Client: The target is the bacterial urease accessory protein UreF: MRPSPQLLRLLQLASPALPVGAFAYSQGLEWGAEHGLEDEAAAASWIFGVMEHGPARLDLPCLIRMHRAWLDDDEAEVRRWSARLLASRETAELRQEELQTGAALARLLRDLDLDEAGAWTTFPRRTFAALFALAGARWGIETGDLSAALLFAWAENQAAAAIKLVPLGQTSGQRILSGAAGLIPGLVELALELPDAEVGGTAPGQVMASALHEIQRTRLFRS

The starting minibinder is: SNSSTRSVMAFMIVLVLAIAIRQGAPQEILQMLVDRLDELEEDMAPEMKRAFRKLRREVRERS

The predicted pose of the binder on its target:
Amino acid sequence: MRPSPQLLRLLQLASPALPVGAFAYSQGLEWGAEHGLEDEAAAASWIFGVMEHGPARLDLPCLIRMHRAWLDDDEAEVRRWSARLLASRETAELRQEELQTGAALARLLRDLDLDEAGAWTTFPRRTFAALFALAGARWGIETGDLSAALLFAWAENQAAAAIKLVPLGQTSGQRILSGAAGLIPGLVELALELPDAEVGGTAPGQVMASALHEIQRTRLFRS
Amino acid sequence: SNSSTRSVMAFMIVLVLAIAIRQGAPQEILQMLVDRLDELEEDMAPEMKRAFRKLRREVRERS
Repeated sequence: MRPSPQLLRLLQLASPALPVGAFAYSQGLEWGAEHGLEDEAAAASWIFGVMEHGPARLDLPCLIRMHRAWLDDDEAEVRRWSARLLASRETAELRQEELQTGAALARLLRDLDLDEAGAWTTFPRRTFAALFALAGARWGIETGDLSAALLFAWAENQAAAAIKLVPLGQTSGQRILSGAAGLIPGLVELALELPDAEVGGTAPGQVMASALHEIQRTRLFRS
Repeated sequence: SNSSTRSVMAFMIVLVLAIAIRQGAPQEILQMLVDRLDELEEDMAPEMKRAFRKLRREVRERS
């Protein structure tokens, strides 16, 4: 699905409030901004590479499975995939941020009369994606569309971070998001077909280190 | 489809509106989100529509 310019503007108004795994990958962008990630092209390359090899192969396949499980009223299966996603966050700090954002979304959904969200406000293996999938399931969003929305919100959070950290202008951020929108349909298709055994095959820290290493290597040889 | 696209757009904007209210966003921004959701209401599942109507009431009462 390709997001419209209208949707992009509306999501940008509240994108920092939809922390769809952005914290798990933001440390690499912050480090990169200090060590050679200096322009729009470099920021775009980093964001697209991380998107393809990180959340598209971890957060998105987990979301798809949790969405199906919610539709089947199989909360035990949702809990299992949420726990697997949480365990894939490499540091205690990243896991704590995931728990905080998951609890916040759970409270919001409970207040909007999704009673199932109530237990998730304190479930120790909660994730943002588990509650995003709950809302998608109960509010009638198809799996592919939900997947595209999650990944686009992630890309928007990264673009917003790049605007601040590199820094970039707002127009540069919009161009990065347009590029991400072009890539997302293919990534969703791949995630829908990914076998369970391949979910999260590359650690998020390795994805970020590889992306930053390529950017730094390219700049050293070009300068 | 266009119906699927409008439904997922409504979904995301409902979440954005709920968060914006809690963060105390300016009334002008809240009303812009409500106006957009009003255009999408017919594409919402019943439970999403109920959630939106609750949020719309909150925005009106805060103005």

Consultant: All structures and outcomes here come from computation, not from experiment.

Client: Is T5A predicted to be harmful or helpful to the complex?

Consultant: Neither; roughly neutral. Position 5, in the binder's first helix, makes no steady contact with the target as threonine or alanine, so there seems little to lose. The starting design remains the running best.

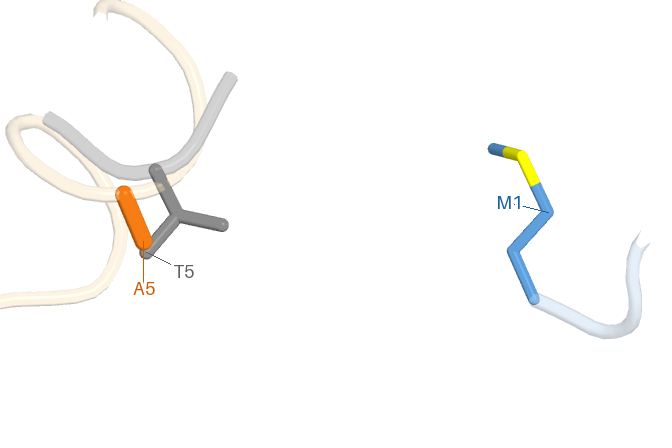
T5A near target M1, with the old side chain gray, the new one orange and the target blue. These views use one predicted model apiece and draw its polar contacts as dashes; the text goes by what most predictions agree on, which may be fewer bonds.

Client: Tell me if V8D/R36S compromises binding.

Consultant: Yes, predicted binding is badly compromised, and no reliable pose emerges. Binder V8, in helix 1, rests against target I141 and D145, while R36, in helix 2, only grazes target L10. An aspartate beside D145 could be repelled, though the two swaps are not separated here. Neither is kept.

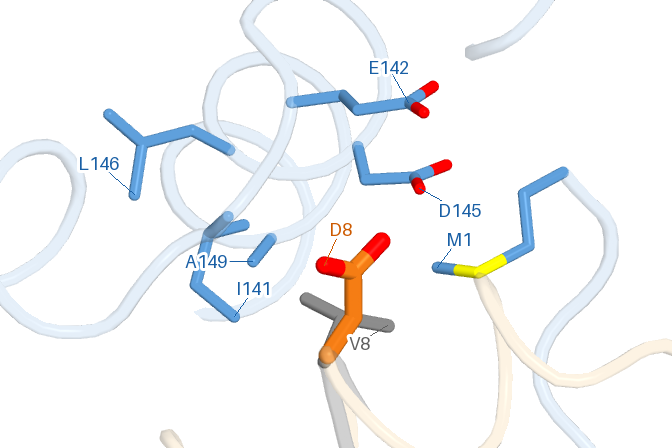
V8D overlaid on the earlier pose, near target I141, E142 and D145.

Client: Is binding impaired by M9L?

Consultant: No, it's predicted to be preserved. The methionine in helix 1 only brushes target L7, and leucine settles against it. That closer hydrophobic contact brings no clear benefit, so M9 stays.

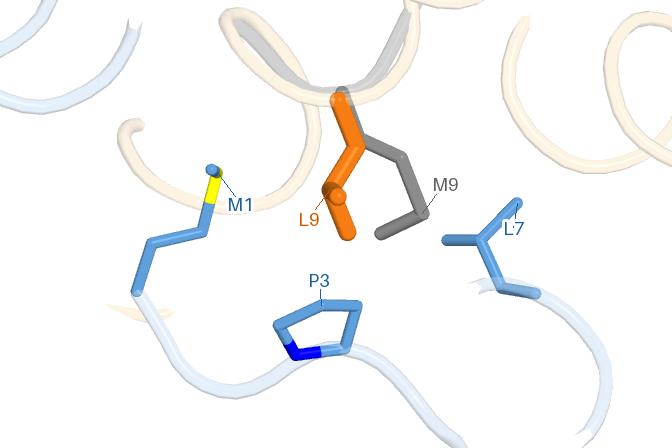
M9L with target M1, P3 and L7.

Client: Is the E47D variant better, worse, or the same as the running best?

Consultant: About the same in the predictions. Either acidic side chain in helix 3 just skims target R138 and W139. Binder I13 gains contact with target L7, and binder M32 and L33 with target L10, but the running best is unchanged.

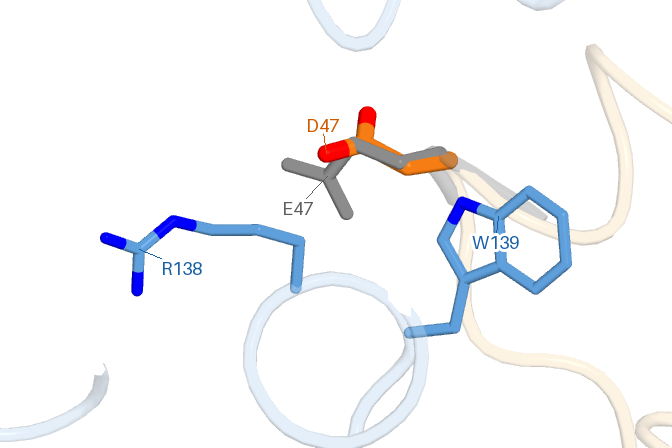
E47D beside target R138 and W139.

Client: Is the S4R/R50K variant a poorer binder than the running best?

Consultant: No, it is predicted to be a better one. In helix 1, the hydrogen bond from S4 to target D145 becomes a salt bridge from arginine. Position 50, in helix 3, has no steady target contact either way. Binder I13 also picks up target L7, while V8 loses target I141. The charge pairing is the likelier cause, although neither swap is isolated. Both carry forward.

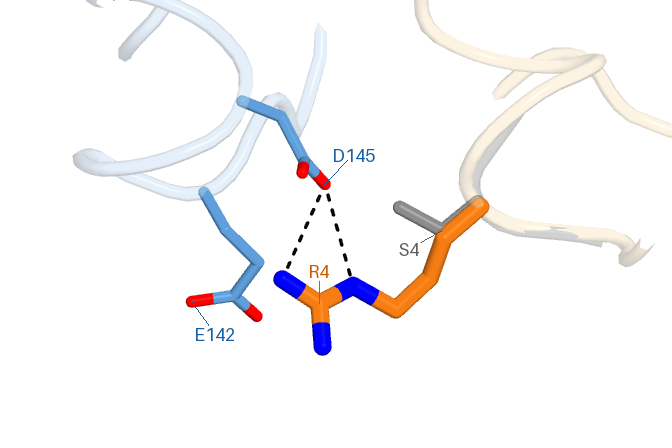
S4R with target E142 and D145.

Client: Give a verdict on A51L: tighter, looser, or same binding?

Consultant: Far looser, as modelled, with no dependable pose. A51, in binder helix 3, nestles against target L112 and W139. Leucine is hydrophobic too, but probably too bulky for a space that suits a methyl group. Alanine stays.

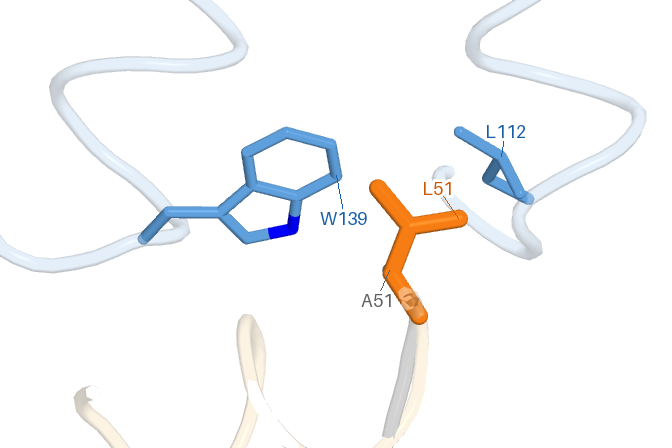
A51L overlaid on the earlier pose, beside target L112 and W139.

Client: Is L15V/I19F harmful or helpful to the complex?

Consultant: Very harmful, by prediction. Both positions lie in helix 1. L15 lies against target F132 and W139, whereas the shorter valine meets target L18 instead. I19 contacts target A17 and L108, and phenylalanine spreads across target P19, A104, L105, L108 and F128. Losing the aromatic neighbors at 15 may be costly, or the new ring may disturb the fit. The pair is dropped.

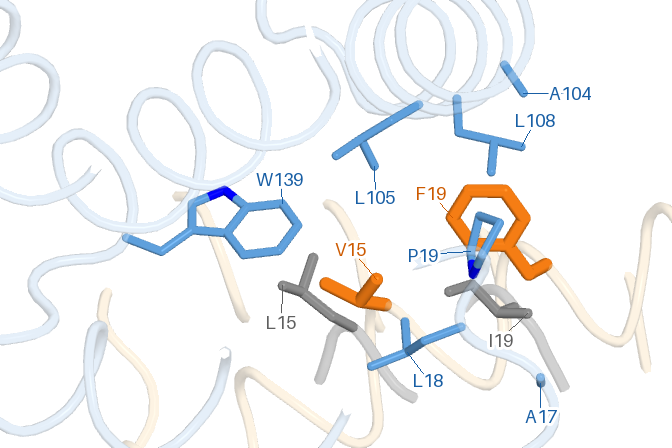
L15V/I19F among target L18, P19, A104, L105, L108 and W139.

Client: Tell me if M9A/E47A compromises binding.

Consultant: No, modelled binding is intact. Binder position 9 trades target L7 for L10, and position 47 still only skims target R138 and W139. Some other contacts rearrange, but neither long side chain appears essential. The running best stands.

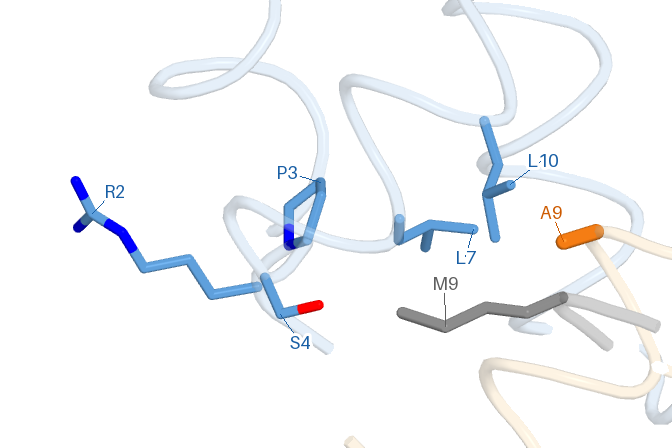
M9A near target P3, L7 and L10.

Client: Is binding impaired by M32E/M48Q?

Consultant: Yes, severely in the predictions, which give no trustworthy pose. M32, in binder helix 2, leans on target L10, and M48, in helix 3, on target W139. Putting charged or polar groups against these nonpolar surfaces is probably unfavorable, though each swap's share is unknown. Neither carries forward.

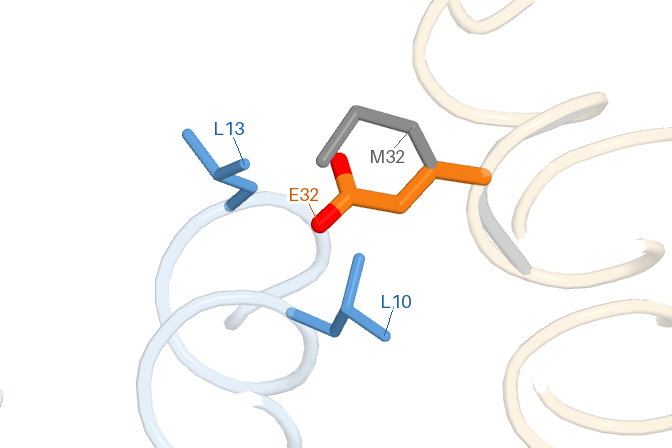
M32E overlaid on the earlier pose, near target L10 and L13.

Client: Is the R22G/L55K variant better, worse, or the same as the running best?

Consultant: Much worse, as computed, and its placement is uncertain. R22, in helix 1, lightly touches target L108 and D111, and L55, in helix 3, sits against target L112. Glycine may loosen the helix, while lysine brings a charge to a hydrophobic contact. Either could be responsible, and both are discarded.

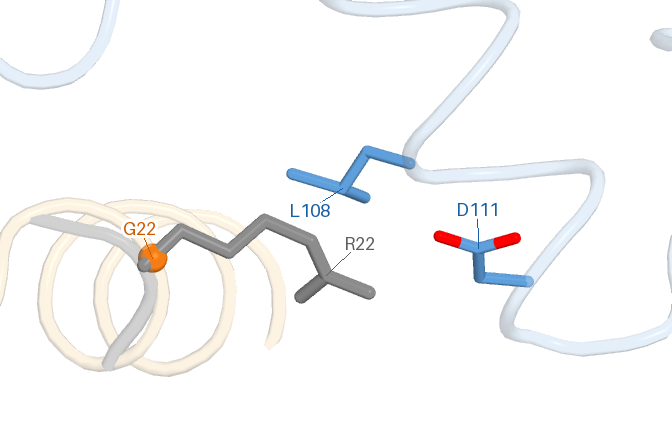
R22G overlaid on the earlier pose, near target L108 and D111.

Client: Is the V8G variant a poorer binder than the running best?

Consultant: Yes, it is predicted to be poorer. Valine presses against target D145, whereas glycine hardly reaches D145 or A149. Other contacts shift: among the changes, binder M48 gains target I141, but A51 loses target L112. With no side chain, glycine likely gives up both packing and helix stability. V8 stays.

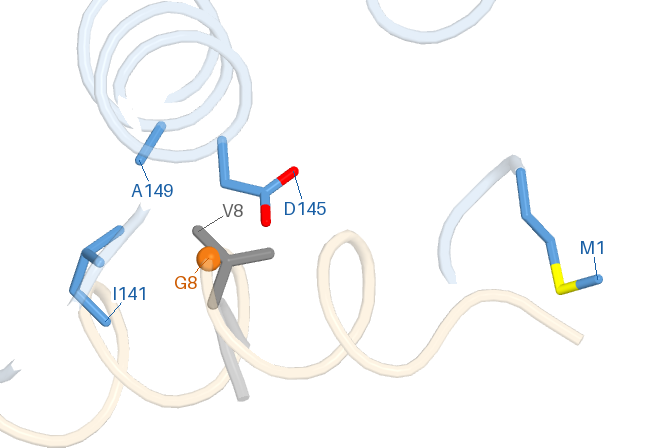
V8G with target I141, D145 and A149.

Client: Give a verdict on F11Y/A51M: tighter, looser, or same binding?

Consultant: Far looser by prediction, without a reliable pose. Binder F11, in helix 1, fills a pocket formed by target F132, A135, G136, W139, I141 and L146. Tyrosine would add a hydroxyl to that largely nonpolar space. But methionine enlarges position 51, as leucine does, and that alone might explain the result. Neither is kept.

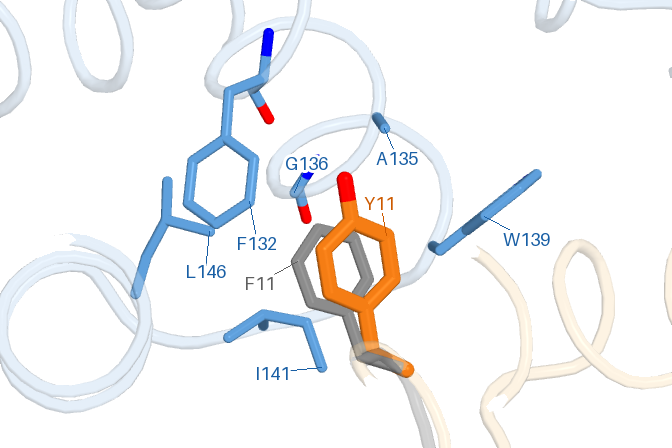
F11Y overlaid on the earlier pose, among target F132, A135, G136, W139, I141 and L146.

Client: Is R4K/A18I harmful or helpful to the complex?

Consultant: Very harmful in the model, which finds no convincing pose. Lysine retains the positive charge that binder R4 pairs with target D145. The stronger suspect is position 18 in helix 1, where alanine sits against target L108 and a branched isoleucine may not fit. That remains an inference, and both swaps are dropped.

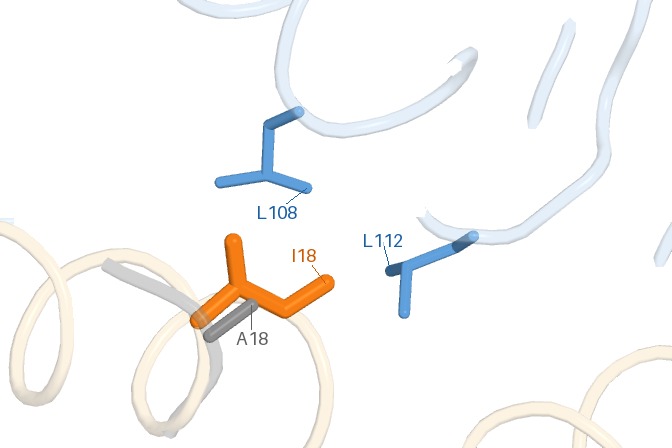
A18I overlaid on the earlier pose, beside target L108 and L112.

Client: Tell me if A18G/M48L compromises binding.

Consultant: It doesn't; it strengthens predicted binding. Glycine at 18 only grazes target L108, and leucine at 48 keeps the contact with target W139. Binder R4, I29 and K54 gain packing against target D145, A14 and L112 respectively, while binder V14 loses target W139 and I19 loses target L108. Less bulk at 18 may let the helices settle differently, or leucine may suit the tryptophan better. Both swaps join the running best.

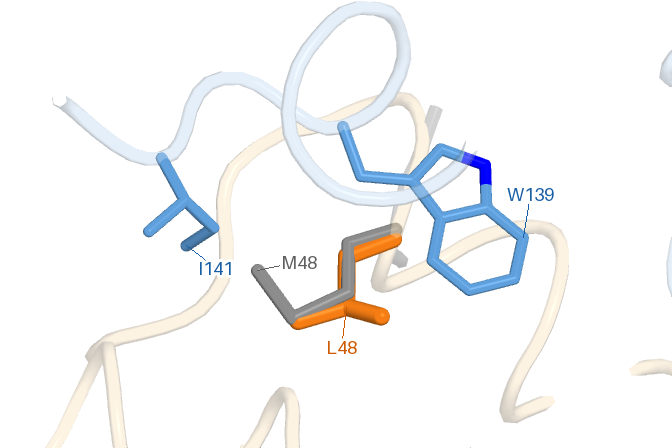
M48L beside target W139 and I141.

Client: Is binding impaired by V16K?

Consultant: Not at all; it's predicted to be enhanced. Valine, in helix 1, contacts target L18. Lysine lies along target loop residues P16 and L18 and forms a salt bridge with target E156, so its hydrocarbon stem and charged tip both seem useful. The pose shifts: binder V14 regains target W139, while binder I13, I29 and M32 leave target L7, A14 and L10. This variant becomes the running best.

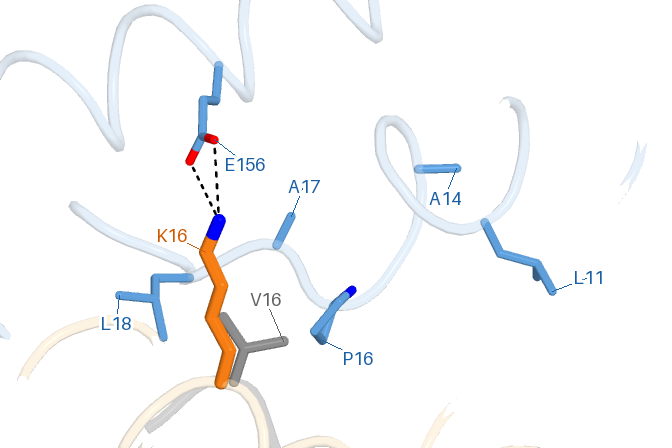
V16K with target P16, L18 and E156.

Client: Is the G18L/A51L variant better, worse, or the same as the running best?

Consultant: Far worse, as computed. Leucine at binder position 18 reaches target L108 and L112, while leucine at 51 keeps target W139 but loses L112. The pose moves, costing binder R4 a salt bridge with target E142, V14 its contact with target W139, and K16 its contact with target L18. Crowding is plausible, but A51L is already damaging alone, so G18L's part is unclear. Neither is kept.

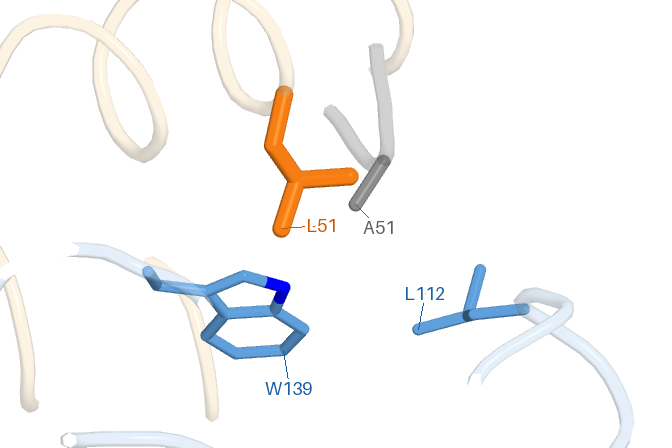
A51L beside target L112 and W139.

Client: Is the I19L/R36M variant a poorer binder than the running best?

Consultant: No, it is predicted to be equivalent. Binder I19 now only brushes target L18, P19 and L108, and leucine sits more firmly on target A104 and L108. Binder position 36 goes from no steady contact to grazing target L8 and Q12. R4 loses its bridge to target E142, perhaps offsetting any gain. The running best holds.

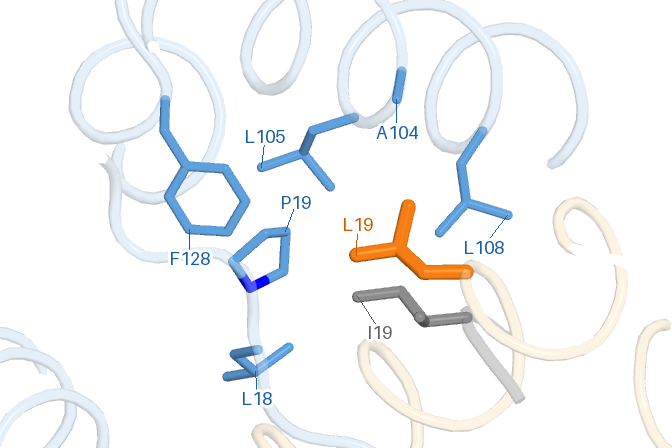
I19L among target L18, P19, A104 and L108.

Client: Which design is best overall?

Consultant: The one carrying S4R/V16K/A18G/M48L/R50K, which ranks far above the start and has a confidently predicted interface: SNSRTRSVMAFMIVLKLGIAIRQGAPQEILQMLVDRLDELEEDMAPELKKAFRKLRREVRERS

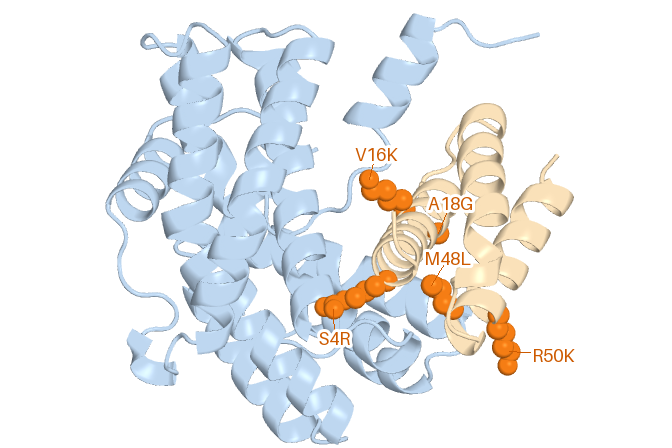
The whole final complex, with the target pale blue, the binder pale orange and side chains that differ from the start as orange spheres.

Client: What does this target want from a binder?

Consultant: The predictions favor a hydrophobic core around target F132 and W139. Binder F11 fills the pocket there, supported by M12, V14, L15 and L48, while A51 and L55 cover target L112. Around that core they favor long, positive side chains facing the target's acids: R4 with E142 and D145, K16 with E156, R22 with D111, and K54 with D113.

They also favor alanine at binder position 51, valine over glycine at 8, and probably a very small residue at 18. Positions 5, 9 and 47 tolerate the swaps tried. The clearest thing to avoid is bulk at 51. Paired swaps also caution, less certainly, against an acid at 8, a shorter side chain at 15, and polar or charged groups at 48 and 55. Extra contacts alone do not ensure better predicted binding.